Substitutions at the interface of a nanobody and a HicA toxin

The target was a bacterial HicA family toxin from a type II toxin-antitoxin system: MGNKEYPANKSYTQEEFRKIAEELGWTVSKARGKGSHYFASKEGEKGFPIPQKLKKGLQESIKKRLGLK

The starting binder was a 124-residue nanobody: EVQLLESGGGEVQPGGSLRLSCAASGFTVSSSFMSWYRQAPGKQREWVSTILPDGSIFYAESVKGRFTISRDNAKNTLYLQMSSLRAEDTAVYYCAKSADDDWESMRLSGRIYWGQGTLVTVKP

Predicted starting complex, target first:
Amino acid sequence: MGNKEYPANKSYTQEEFRKIAEELGWTVSKARGKGSHYFASKEGEKGFPIPQKLKKGLQESIKKRLGLK
Amino acid sequence: EVQLLESGGGEVQPGGSLRLSCAASGFTVSSSFMSWYRQAPGKQREWVSTILPDGSIFYAESVKGRFTISRDNAKNTLYLQMSSLRAEDTAVYYCAKSADDDWESMRLSGRIYWGQGTLVTVKP
């Protein structure tokens, strides 16, 4: 089930996911060098990557990790 | 069966260096989402660094420039080279493997296989 501000049935870009993650208390790190991936981390939580290319499965997985569904 | 065996912890002076190792069995390190976490006394476990199968590398801001994550595919081993160590780096360091390493789908269940940890003590 989605957050009122961030509906679960909406598709988000990498940058939108970074913003959502930061607003929900996650720190988002960028890959070292030329990498395009981000990594979301939060004290006491298991971290996860946020890739630039967001297939539907990746969208749904990230939404679950952020608590939007 | 997945096993993670950390080693290389010990006592060092401020500014010193240590290399942590995580010997893995039951899976291939180079195909897995591999991480180091640490837990200082009285604190929650915190993320330190991650290396992805495609070689992308990430560091927590507190260790960036001082720690280097790497792997040796022939030895199926993950490493953390720590330098310029500080008292606040004192913690038990854990090797971690994501249970859901499907890069294409990234089924991020949140389950992690943990090693037993190796203690790093940086003297005040």
């Amino acid at each position: 089930m989605g957050n009122k501000e961030y509906p679960a049935n909406k598709s988000y870009t990498q940058e939108e996911f970074r913003k959502i993650a930061e607003e929900l208390g996650w720190t988002v790190s960028k890959a070292r060098g030329k990498g395009s991936h981000y990594f979301a981390s939060k004290e006491g939580e298991k971290g996860f990557p946020i890739p630039q290319k967001l297939k539907k499965g990746l969208q749904e997985s990230i939404k679950k990790r952020l608590g939007l569904k | 069966e997945v096993q993670l065996l950390e080693s290389g912890g010990g006592e060092v002076q401020p500014g010193g260096s240590l290399r942590l190792s995580c010997a893995a069995s039951g899976f291939t390190v180079s195909s897995s989402f591999m991480s180091w976490y640490r837990q200082a006394p009285g604190k929650q476990r915190e993320w330190v660094s991650t290396i992805l199968p495609d070689g992308s590398i990430f560091y927590a801001e507190s260790v960036k420039g001082r720690f280097t994550i790497s792997r040796d595919n022939a030895k199926n081993t993950l490493y953390l080279q720590m330098s310029s160590l500080r008292a606040e780096d004192t913690a038990v360091y854990y090797c971690a493997k994501s249970a859901d390493d499907d890069w294409e789908s990234m089924r991020l269940s949140g389950r992690i296989y943990w090693g037993q940890g190796t203690l790093v003590t940086v003297k005040p």

Numbering runs sequentially along each chain, not by an antibody scheme. All structures and effects on binding were computed, not measured.

The site spanned the target's strands around F39 and P49, the loops carrying R32, H37 and K46, and the helical residues L58 and S61. The binder's CDR2 lay against target R32, H37 and F39, its CDR1 touched P49, and its CDR3 reached H37, K46 and the helix. Framework residues covered target F39, S41 and the loop around G44. Each mutant was made from, and compared with, the best design so far, called the template.

F58E+L108W+R111D was predicted to bind far worse than the starting design. Binder F58 had rested on the target's S29–A31 and H37–F39 segments, and L108 on target F48, S61 and I62. The mutant could not be placed reliably, but a charge at 58 or extra bulk at 108 could have spoiled this packing.

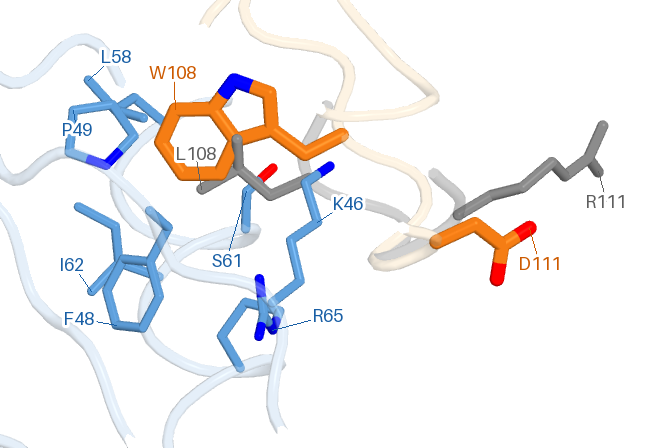
L108W+R111D near target K46, F48, L58 and S61, with old side chains gray, new ones orange and target residues blue. Dashes in these pictures mark polar contacts in a single prediction; a bond that most other predictions lack is treated as absent in the text.

F33L+M106H+R107K+R111F was predicted to bind far better and became the template. Binder L33 kept the contact with target P49. M106 had packed against target L58 and hydrogen-bonded to S61, whereas H106 formed a backbone-to-backbone hydrogen bond with L58. Positions 107 and 111 stayed peripheral. Binder E104 replaced D54 as the hydrogen-bond partner of target H37, and L108 left target I62. CDR3 may have settled more favorably, though no single substitution could be credited.

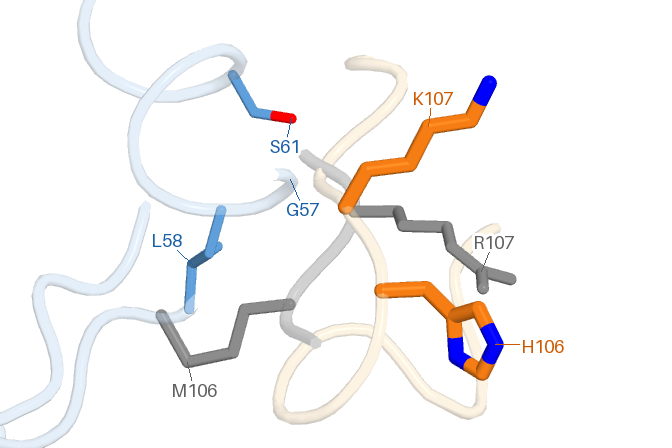
M106H+R107K beside target G57, L58 and S61, with the old binder laid onto the new pose.

With L33F+S56M+F58M+Y59R, predicted binding was far worse, and no dependable complex emerged. Flexible chains replaced both the broadly packed F58 ring and the Y59 ring that lay against target R32. An arginine at 59 may also have repelled R32.

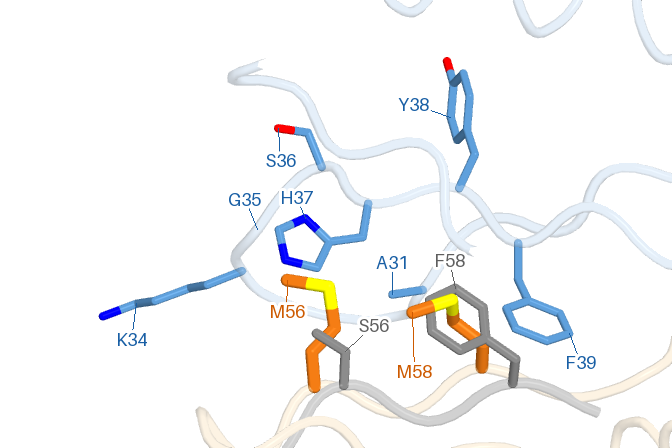
F58M+S56M near target A31, G35, H37 and F39.

D54L+F58K+E104Q+G110W was also expected to bind far worse. In the template, E104 hydrogen-bonded to target H37 and the G110 backbone to target K46. The new contacts were uncertain, but burying a lysine where F58 had packed would plausibly be costly.

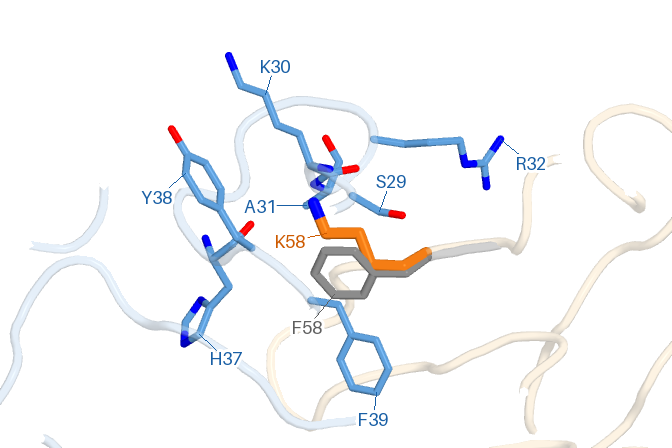
F58K among target S29–R32 and H37–F39, with the mutant laid onto the template's pose.

For K107S+L108A+I112E, the prediction was much worse binding. Binder L108 had nestled against target P49 and L58, its backbone bonded to S61, while A108 met target K64 instead. E112 only grazed target K46, where isoleucine had packed, and binder W103 lost its contact with P49. Lost nonpolar packing apparently outweighed any attraction between glutamate and lysine.

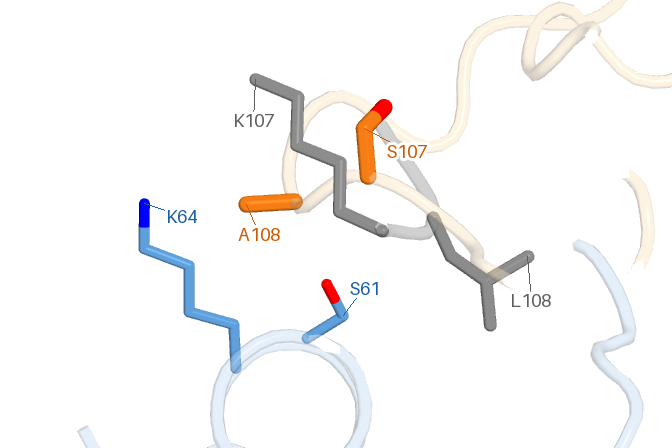
L108A+K107S near target S61 and K64, with the old binder laid onto the new pose.

T50I+F58W+Y59S+E104Q was predicted to bind far worse, and its position on the target was unresolved. Binder T50 and F58 had both touched target F39, so enlarging them together may have crowded that surface. Serine at 59 also removed the ring that had met target R32.

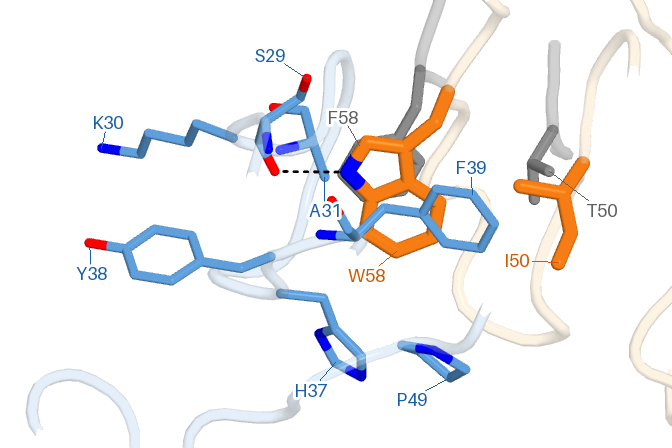
F58W+T50I near target A31, H37, F39 and P49.

D54S+F58H+Y59H+G110Y likewise gave far worse computed binding, with no trustworthy structure. Histidine kept rings at binder positions 58 and 59, but smaller and more polar ones, perhaps less suited to packing around target R32 and F39.

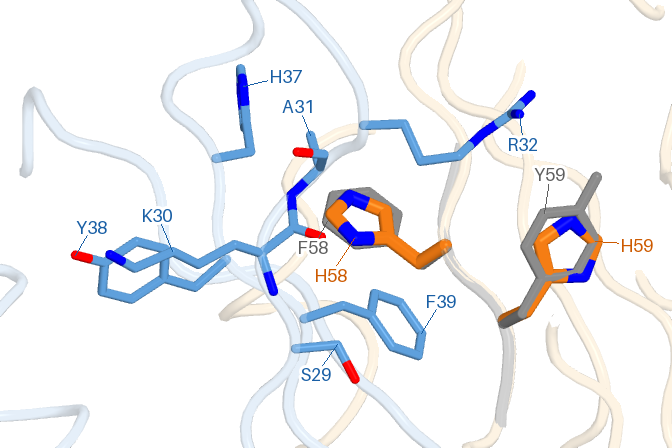
F58H+Y59H near target R32, H37 and F39, with the mutant laid onto the template's pose.

L33I+E104N+S105D+G110Y was predicted to bind worse. Binder I33 still touched target P49, and Y110 kept the backbone bond to target K46 while adding contact with R65, so a large residue could fit there. N104 and D105, however, made no lasting contact, and the bond to target H37 passed back to binder D54. Loosening this part of CDR3 may have cost more than the tyrosine added.

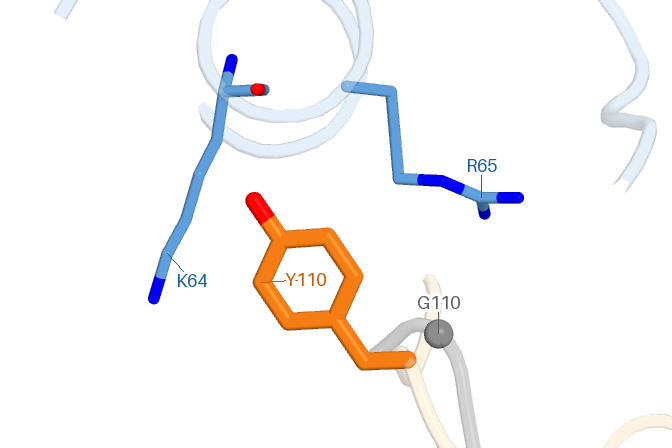
G110Y beside target K64 and R65.

Predicted binding was also worse for S30G+E104P+H106M+K107R. Binder position 30 stayed off the interface. P104 could not make glutamate's hydrogen bond to target H37, and M106 lost the backbone bond to target L58. The result suggested that these CDR3 bonds mattered, without separating their contributions.

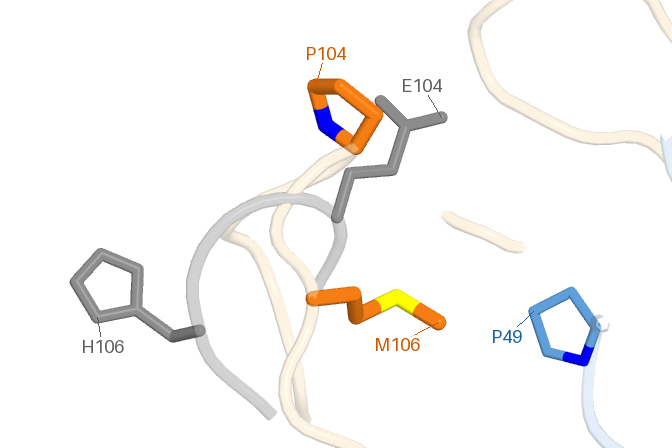
H106M+E104P with target P49, the old binder laid onto the new pose.

Y59W+W103I+E104H+S105E was modelled as binding worse. The broad ring of binder W103 had spanned target H37, P49 and P51, whereas neither I103 nor H104 held a steady contact. W59 also gave up the packing against target R32. Losses in either CDR could have explained the decline.

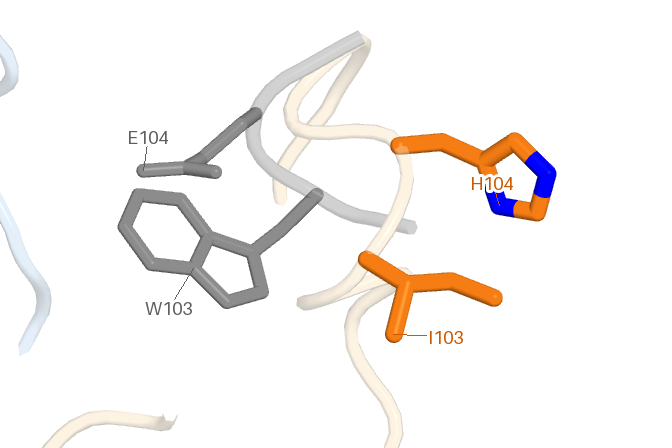
W103I+E104H, with the old binder laid onto the new pose and no target residue close enough to draw.

I57T+E104N+L108Y was expected to bind worse as well. Binder T57 preserved the main-chain bond to target R32, but the shorter N104 no longer bonded to target H37. Y108 held on to target S61 without leucine's packing against P49 and L58, suggesting that a larger ring fitted this nonpolar patch less well.

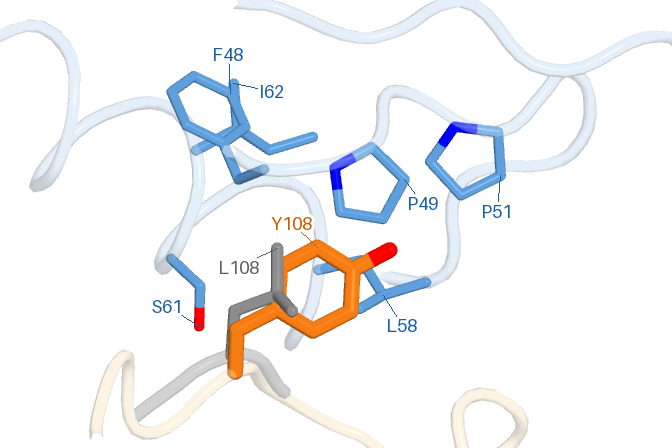
L108Y near target F48, P49, L58 and S61.

I57F+W103P+H106D gave worse predicted binding. Binder F57 added packing against target R32 and G33, D106 reached target K55, and both kept their backbone bonds. These gains apparently did not offset the changes at P103, which touched target H37 but not P49 or P51, and at E104, which lost its hydrogen bond.

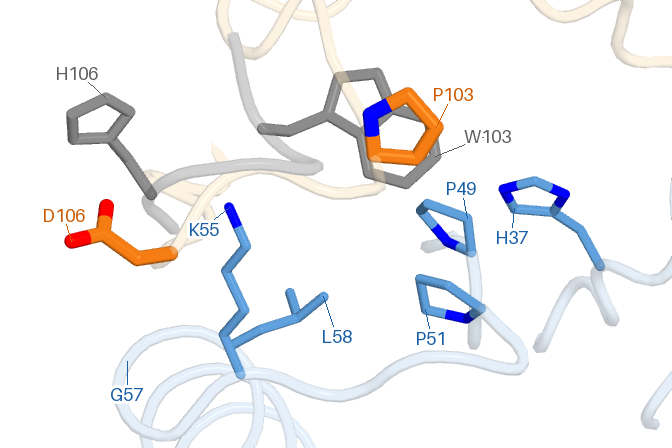
W103P+H106D near target H37, P49, K55 and L58, with the old binder laid onto the new pose.

L33I+W103E+H106I was predicted to bind far worse. Binder E103 retained only target H37 from tryptophan's partners, and I106 lacked the backbone bond to target L58. Binder E104 exchanged its H37 bond for a salt bridge with target K55, while L108 came away from P49 and L58. The disturbance seemed to have spread along CDR3 to unchanged residues.

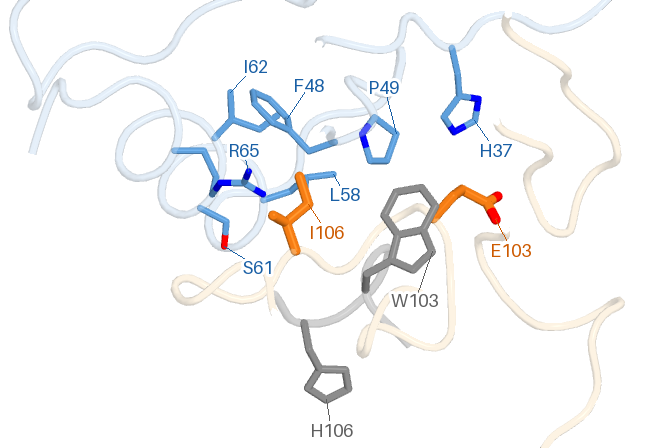
W103E+H106I near target H37, P49, L58 and S61, with the old binder laid onto the new pose.

I57T+F58Y+S98D was predicted to bind better and was carried forward as the template. Binder Y58 kept most of phenylalanine's packing and added a hydrogen bond to the backbone of target H37. T57 kept its bond to target R32, and D98 made no steady contact. Elsewhere, binder W47 gained contact with target S29, and L108 with target F48. Tyrosine's hydroxyl on an otherwise unchanged ring offered the simplest explanation, although F58Y was not tested alone.

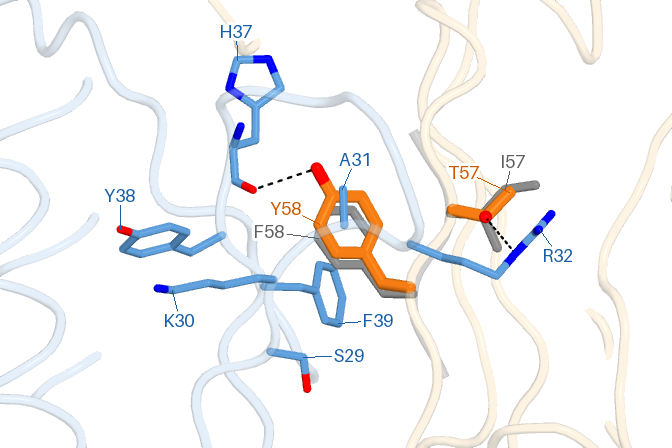
F58Y+I57T among target S29–R32 and H37–F39.

With S56T+L108R+I112V, computed binding was far worse, and no reliable arrangement was found. Binder L108 had sat among target F48, P49, L58 and S61. Arginine was probably ill suited to this largely nonpolar patch, and valine may have weakened the packing that I112 made against target K46.

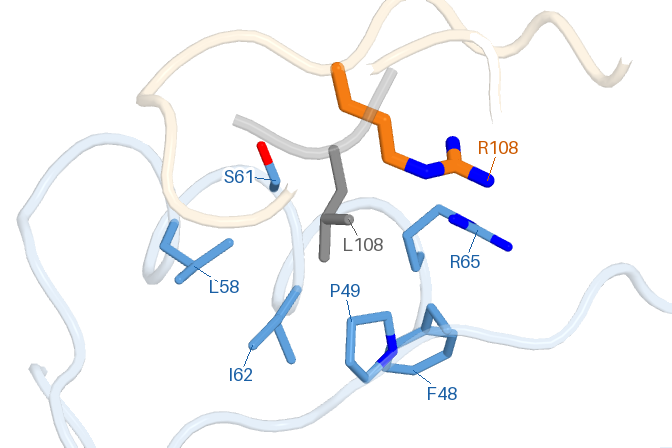
L108R near target F48, P49, L58 and R65, with the mutant laid onto the template's pose.

L33K+L52W+Y59E+W103K was predicted to bind far worse. Its contacts could not be assigned with confidence, but charges had replaced binder side chains that covered target R32, F39, P49 and P51. Tryptophan at 52 may also have crowded target H37, where leucine had fitted.

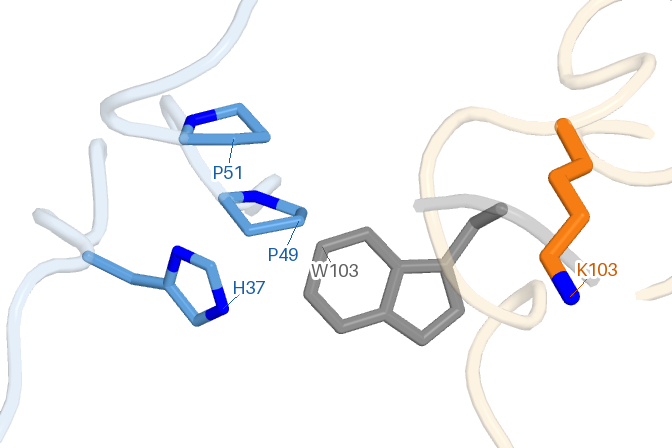
W103K near target H37, P49 and P51, with the mutant laid onto the template's pose.

The best design carried F33L+I57T+F58Y+S98D+M106H+R107K+R111F and was predicted to bind far better than the start, with a confidently modelled interface: EVQLLESGGGEVQPGGSLRLSCAASGFTVSSSLMSWYRQAPGKQREWVSTILPDGSTYYAESVKGRFTISRDNAKNTLYLQMSSLRAEDTAVYYCAKDADDDWESHKLSGFIYWGQGTLVTVKP

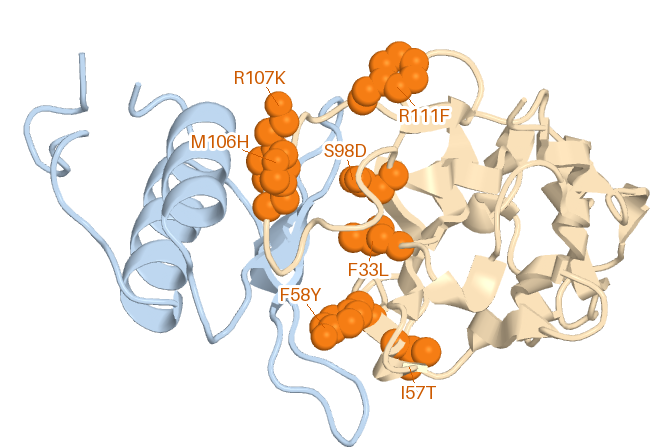
The final complex, with the target pale blue, the binder pale orange and side chains that differ from the start as orange spheres.

Because substitutions always came in groups, preferences at individual positions remained inferences. The predictions favored a six-membered aromatic ring at binder position 58, best of all tyrosine, against target K30, A31 and H37–F39. In CDR3 they favored tryptophan at 103 across target H37, P49 and P51, and leucine at 108 between target F48, P49 and the helix. Glutamate at 104 bonded to target H37, and histidine at 106 accompanied a backbone bond to target L58. Binder L33, Y59 and I112 supplied surrounding packing, supported by backbone bonds at 57 and 110 and by framework contacts that were never varied. The predictions disfavored charged residues at 58, 103 and 108, marked changes of size at those positions, and new peripheral contacts gained at the expense of central packing or the CDR3 hydrogen bonds.